# Editing a nanobody against the flagellar protein FliT

A phenylalanine on one helix of the target, FliT from Alphaproteobacteria, lay at the centre of the modelled site, surrounded by side chains of the starting nanobody. Charged residues lay to one side of it, and an extended FliT strand paired with the nanobody's CDR3 loop. All structures and outcomes here were computed, and no judgement of binding was checked by experiment.

Target sequence: METILHYIQELQRMADDLAGGVSDVTRYEEECESFFARLEEIVGDNFPAQASFLEARLTGARANMAYLLRQQGDMERHQSLVKRGLDGIYQSLKNPPLQVEADDGEGDYTY

Starting nanobody: QVQLVESGGRLVQTGGSLRLSCAASGDTFGIDLMGWFRQAPGKEREFVAAIYVDDGNTYYADSVAGRFTISRDNAKNTVALQMNSLKPEDTAIYYCAADLLTPDGYYKFYWGQGTQVTVSS

The predicted pose of the binder on its target:
Amino acid sequence: METILHYIQELQRMADDLAGGVSDVTRYEEECESFFARLEEIVGDNFPAQASFLEARLTGARANMAYLLRQQGDMERHQSLVKRGLDGIYQSLKNPPLQVEADDGEGDYTY
Amino acid sequence: QVQLVESGGRLVQTGGSLRLSCAASGDTFGIDLMGWFRQAPGKEREFVAAIYVDDGNTYYADSVAGRFTISRDNAKNTVALQMNSLKPEDTAIYYCAADLLTPDGYYKFYWGQGTQVTVSS
Repeated sequence: METILHYIQELQRMADDLAGGVSDVTRYEEECESFFARLEEIVGDNFPAQASFLEARLTGARANMAYLLRQQGDMERHQSLVKRGLDGIYQSLKNPPLQVEADDGEGDYTY
Repeated sequence: QVQLVESGGRLVQTGGSLRLSCAASGDTFGIDLMGWFRQAPGKEREFVAAIYVDDGNTYYADSVAGRFTISRDNAKNTVALQMNSLKPEDTAIYYCAADLLTPDGYYKFYWGQGTQVTVSS
């Protein structure tokens, strides 16, 4: 069975390839869609949406990959944002986010 | 420890606009994403919008795309949610949240106490 790491690594490789420029994006379009769809399924199955920013990271990685697929400049920034989102997803799958109720700024005055 | 202070929730009419604000303070080094979740009566809390605090890139849930705008101010530790074209189904408690990457490689997901938004017919 393919690992989640495989999907993340392949999407990162495709972001690197696209950022370096490619002559035919059609192959990448299909592969990116397939790998993002599977990754989104795995994240949805394993993490409640209310418990993290994983949905935001997926949305961001997917949007920036779509920008790379257009081959229209600012490639290094979009590449970096794809990889940032994917790294955050990988870390959260390895080490599920710790839930912390933030202070409201009033609790620190107790003696 | 991180403090998150939400403000701006109130009663508004359908079609109206409202701006929420959230200030983060305390041990905020390492905050990666800030954003908003909401919880309507009888429903689970859901993602609304997020922004990367260092570069300003934004992301939205489909249900609010085109109507809501998340932004940061120049302080980078304060975010706002501009909500336009409000509908009764936007009625919820809105929670500010922040995702902090520790040096150990863990995310801590902080969330506040919430601010009530009520959209009347």

Residues are numbered sequentially along each chain, without an antibody numbering scheme. Each step edited the template, meaning the best design so far, and was compared with it.

## Step 1: D54E

Asp54, in the binder's CDR2, formed a salt bridge with FliT Arg84. Lengthening it to glutamate left the ranking about the same, and the template was kept. Glu54 made no consistent contact with the target. The bridge therefore seemed dispensable, perhaps because binder Asp32 and Asp55 also paired with that arginine.

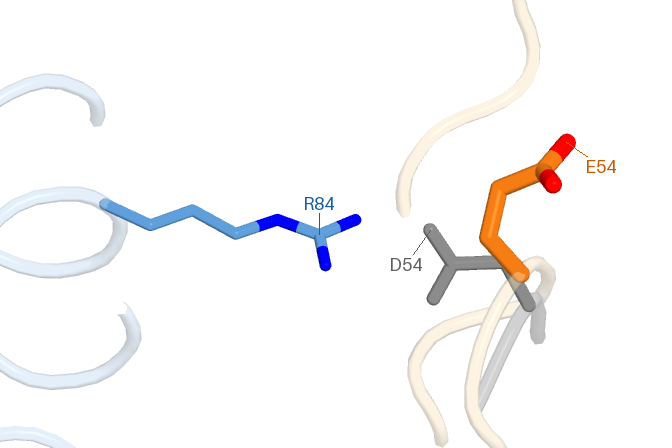
D54E beside FliT Arg84, with the old side chain in gray, the new one in orange and target residues in blue. The close-ups each come from a single predicted structure, whose polar contacts are dashed; the text follows the consensus of the predictions, so the two can differ.

## Step 2: L33F

Leu33, in CDR1, rested against FliT Phe53 and Arg57. Phenylalanine in its place was predicted to impair binding severely and was dropped. The variant could not be placed reliably on the target, so its contacts were unknown. A rigid ring may have been too bulky for the space that leucine filled.

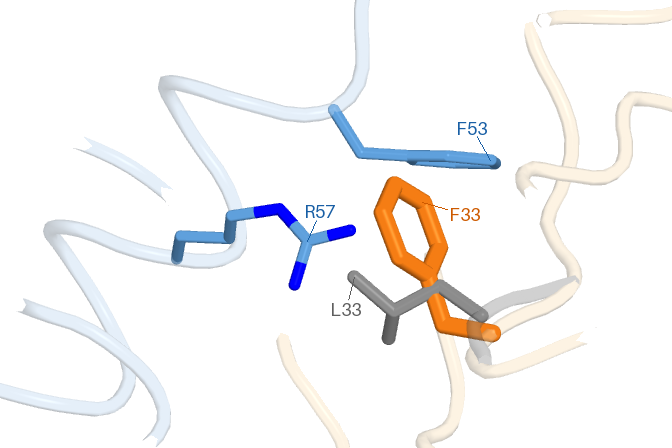
L33F superimposed on the template's pose, with FliT Phe53 and Arg57.

## Step 3: Y106H

Tyr106, in CDR3, lay against FliT Asn95. With histidine there, the modelled interaction was essentially unchanged, and the template stayed. His106 touched the same asparagine, while binder Asn57 gained a hydrogen bond to FliT Arg77. Either ring apparently sufficed for this polar loop contact.

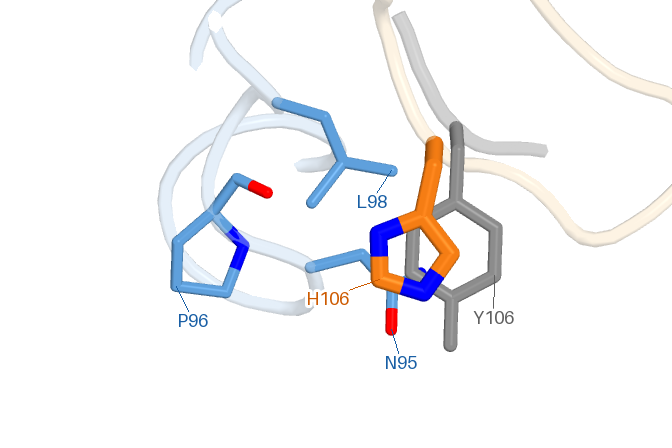
Y106H with FliT Asn95, Pro96 and Leu98.

## Step 4: A50G

The methyl group of Ala50, in CDR2, touched FliT Phe53. Removing it was predicted to improve binding, and A50G entered the template.

Gly50 had no persistent target contact, but the pose shifted. Binder Phe47 gained a backbone hydrogen bond to FliT Glu55 and a contact with FliT Thr59. Binder Phe37 moved from the target's Gln50 to its Ser52, and binder Leu33 lost touch with FliT Phe53. The extra room may have let the nanobody settle more comfortably against the helix.

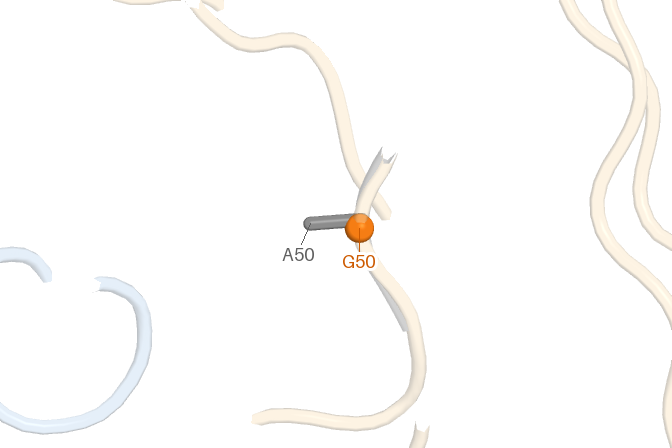
A50G, with the earlier binder superimposed on the new pose and no target residue near enough to be drawn.

## Step 5: D99M

Asp99, in CDR3, formed a salt bridge with FliT Arg57 and bordered FliT Phe53. The methionine variant ranked far worse and was discarded. No dependable pose emerged. Methionine could suit an aromatic neighbour but could not balance the arginine's charge, so the lost ion pair was a likely cause.

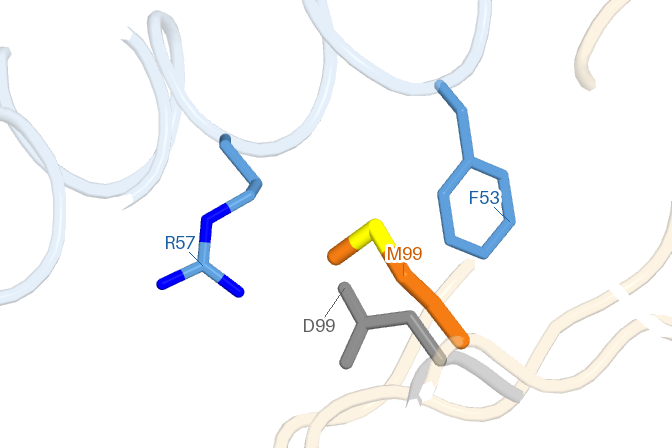
D99M with FliT Phe53 and Arg57.

## Step 6: Y59E

Tyr59, in CDR2, lay across FliT Ala56, Thr59 and Gly60 and hydrogen-bonded to the backbone of that alanine. The modelled interaction got weaker with glutamate, so tyrosine stayed.

In a shifted pose, Glu59 reached only the target's Ala56 and Gly60. Several binder side chains gained contact with FliT Phe53, but binder Asp32 lost its bridge to FliT Arg84. A carboxylate was probably a poor cover for this patch of small, uncharged residues.

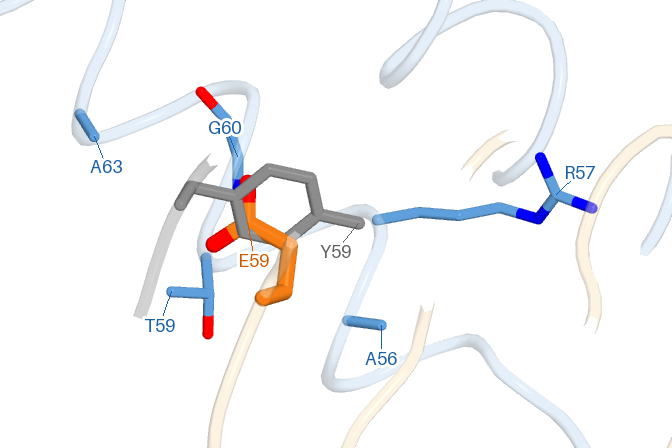
Y59E with FliT Ala56, Thr59 and Gly60.

## Step 7: L33D

In the current template, binder Leu33 leaned on FliT Arg57. Aspartate at this position ranked much worse and was not retained. The model found no convincing placement, despite the opposite charge offered to the arginine. Together with L33F, this suggested a need for a nonpolar side chain of about leucine's size and shape.

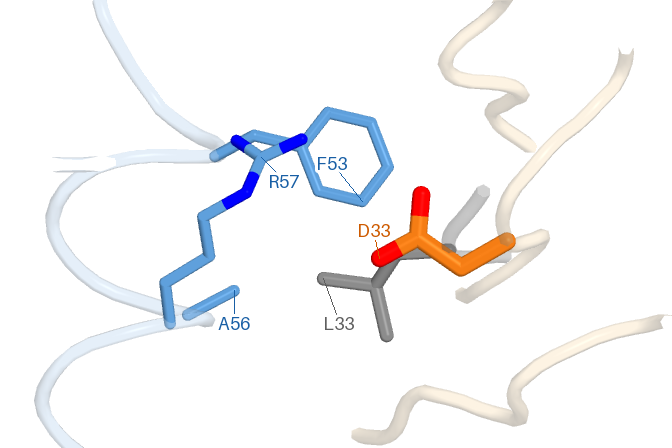
L33D with FliT Phe53, Ala56 and Arg57.

## Step 8: Y52H

Tyr52, in CDR2, sat against FliT Leu81 and Arg84. Histidine was predicted to impair binding greatly, and the template was left as it was. The variant's position on FliT was uncertain. The smaller, more polar ring may have failed to cover the leucine and the flank of the arginine.

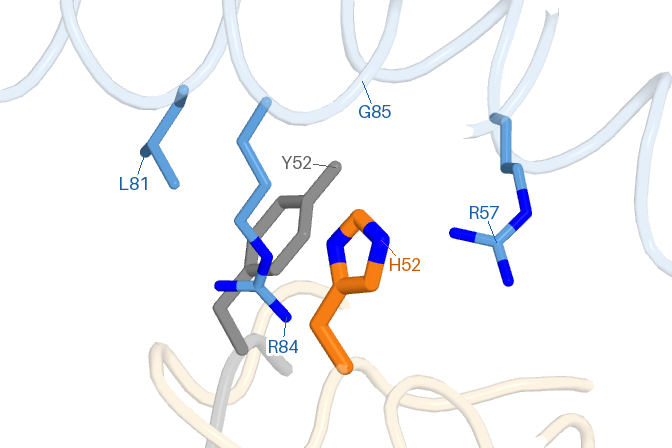
Y52H with FliT Arg57, Leu81, Arg84 and Gly85.

## Step 9: G105F

Gly105, in CDR3, only grazed FliT Gln91 and Asn95. Adding a phenylalanine side chain made the modelled interaction much weaker, and glycine was kept. Phe105 merely brushed the target's Asn95, and binder Asp55 lost contact with FliT Leu81. These small changes did not explain so large a drop. The loop may have needed a backbone conformation that glycine adopts more easily.

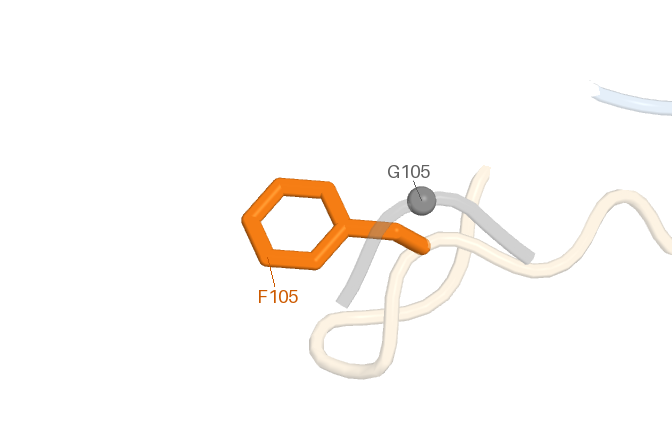
G105F, with no target residue near enough to be drawn.

## Step 10: Y59M

Binder Tyr59 still covered FliT Ala56, Thr59 and Gly60, with its hydrogen bond to the target backbone. The methionine variant ranked better and became the template, carrying A50G+Y59M.

Met59 kept the same neighbours without the hydrogen bond. The pose shifted, bringing binder Leu33, Phe37 and Ala97 against FliT Phe53, while binder Phe47 lost its bond to FliT Glu55. Y59E had also gained contacts with the target's Phe53, so the more likely advantage was a flexible, nonpolar chain that covered the whole patch.

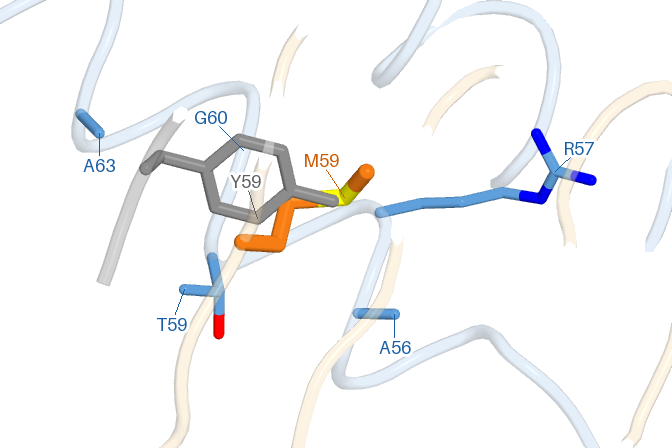
Y59M with FliT Ala56, Thr59 and Gly60.

## Step 11: K108V

Lys108, in CDR3, lay alongside Leu98 of the FliT strand. Valine was predicted to improve binding, and the template became A50G+Y59M+K108V.

Val108 made only glancing contact with FliT Leu98 and Val100. Binder Trp111 gained a hydrogen bond to FliT Gln99, but that had also appeared with D54E to no benefit, so the contacts explained little. Valine favors extended backbones and may have steadied the stretch of CDR3 that paired with the target strand.

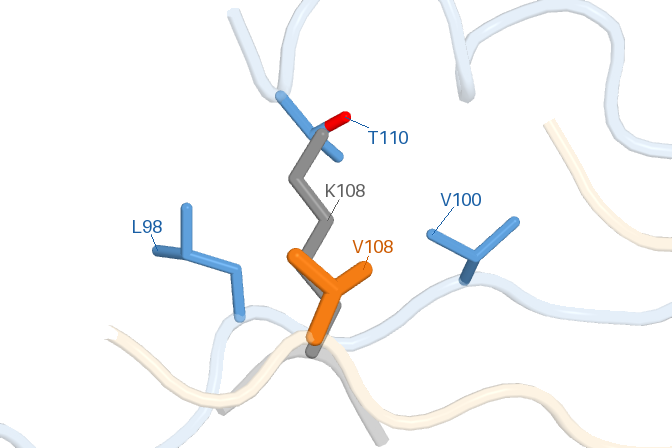
K108V with FliT Leu98, Val100 and Thr110.

## Step 12: Y107R

Tyr107, in CDR3, hydrogen-bonded to FliT Arg57 and nestled among that residue and the target's Gly88, Gln91 and Pro97. Its backbone paired with FliT Leu98. With arginine the design ranked worse, and the edit was set aside.

Arg107 preserved the backbone pairing and the proline contact and formed a hydrogen bond to FliT Ser92. However, it placed a positive charge close to FliT Arg57. Repulsion and the loss of the ring's broad contact probably outweighed the new bond.

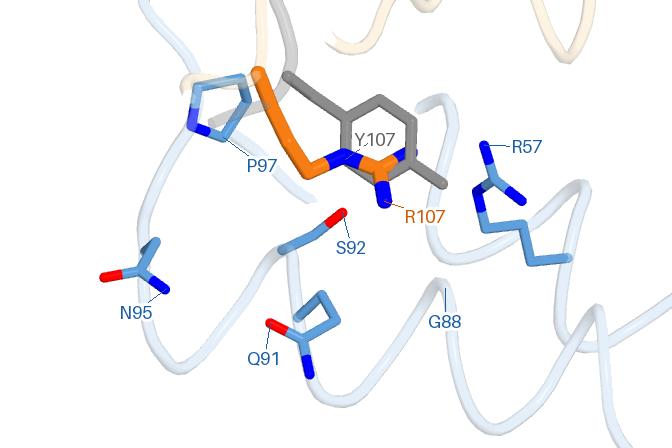
Y107R with FliT Arg57, Gly88, Gln91, Ser92 and Pro97.

## Step 13: Y52E

Binder Tyr52 remained in contact with FliT Leu81 and Arg84. Glutamate weakened the modelled interaction sharply and was not carried forward.

Glu52 scarcely reached the leucine and formed no salt bridge with the arginine. Binder Asp32 and Asp55 lost their bridges to FliT Arg84 and Arg77, respectively, although the nanobody's N-terminus gained contacts. As with histidine, a smaller, more polar residue seemed unable to replace the broad tyrosine ring.

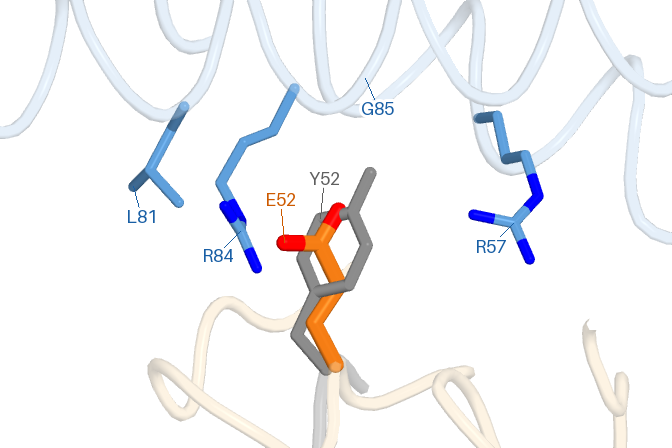
Y52E with FliT Arg57, Leu81, Arg84 and Gly85.

## Step 14: Y107L

Binder Tyr107 spanned FliT Arg57, Gly88, Gln91 and Pro97, hydrogen-bonding to the arginine. The leucine variant ranked far worse, so tyrosine was retained.

Leu107 kept its backbone pairing with FliT Leu98, but its side chain touched only the target's Gly88. Leucine introduced no charge and still fared badly. Both replacements thus pointed to a need for tyrosine's reach and flat ring, possibly along with its hydroxyl.

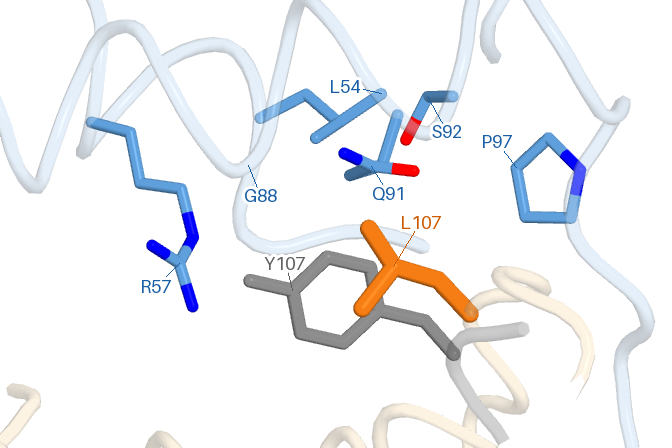
Y107L with FliT Arg57, Gly88, Gln91 and Pro97.

## Step 15: F109W

Phe109, in CDR3, contacted FliT Ala51, Ser52, Phe53 and Gln99, and its backbone bonded to the target's Leu98 and Val100. Tryptophan left predicted binding about level, and the template was unchanged.

Trp109 kept the backbone bonds but traded FliT Ala51 and Ser52 for Gln50 and Pro97. Binder Tyr107 lost its hydrogen bond to FliT Arg57. The larger ring appeared to fit, with gains and losses roughly cancelling.

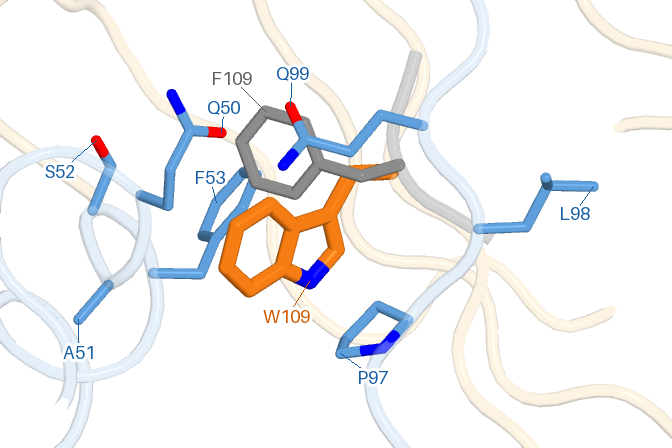
F109W with FliT Gln50, Ala51, Ser52, Phe53, Pro97 and Gln99.

## Step 16: D55Q

Asp55, in CDR2, now formed a salt bridge with FliT Arg77 and touched FliT Leu81. Glutamine was predicted to impair binding and was not adopted. Gln55 hydrogen-bonded to FliT Arg84 instead, and binder Asn57 lost its bond to FliT Asn64. A neutral amide was probably a weaker partner than a carboxylate for this arginine-rich surface.

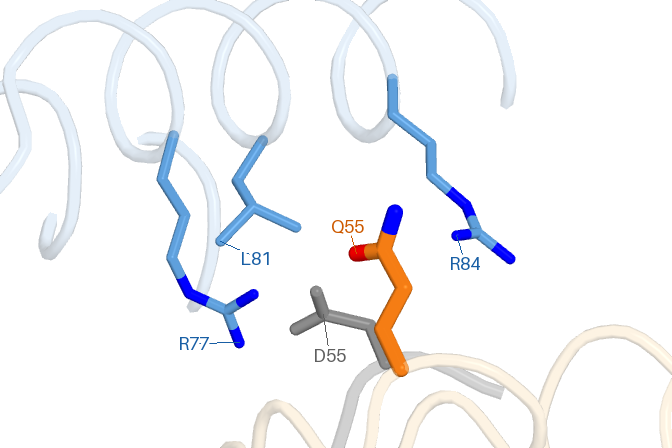
D55Q with FliT Arg77, Leu81 and Arg84.

## The final design: A50G+Y59M+K108V

The best design was the template reached in step 11. It ranked far better than the starting nanobody, and its interface was predicted with confidence.

Final sequence: QVQLVESGGRLVQTGGSLRLSCAASGDTFGIDLMGWFRQAPGKEREFVAGIYVDDGNTMYADSVAGRFTISRDNAKNTVALQMNSLKPEDTAIYYCAADLLTPDGYYVFYWGQGTQVTVSS

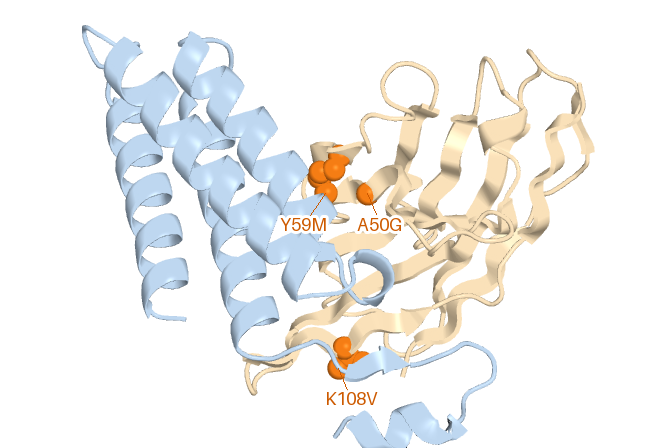
The final complex, with FliT in pale blue, the nanobody in pale orange and side chains that differ from the start as orange spheres.

## What the predictions favored against FliT

Around the target's Phe53, the predictions favored a mostly nonpolar surround that included binder Leu33, Phe37, Phe47 and Phe109. Position 33 accepted neither a ring nor an acid, position 109 took either aromatic tested, and position 50 did better with glycine than alanine. Over FliT Ala56, Thr59 and Gly60, binder position 59 preferred methionine to tyrosine, and tyrosine to glutamate.

The target's arginines called for both acids and rings. FliT Arg57 was best served by binder Asp99 and Tyr107, and FliT Arg77, Leu81 and Arg84 by binder Asp55 and Tyr52. Binder Asp32 bridged the target's Arg57 and Arg84 but was never varied. Binder positions 54 and 106 tolerated conservative edits.

Along the FliT strand, the favored design paired its backbone through binder residues 107, 109 and 111, with valine at 108 and glycine at 105. The predictions argued against adding bulk at that glycine, removing the charge of binder Asp99 or Asp55, placing a positive charge beside FliT Arg57, or giving up binder Tyr52 or Tyr107 for a smaller or charged side chain.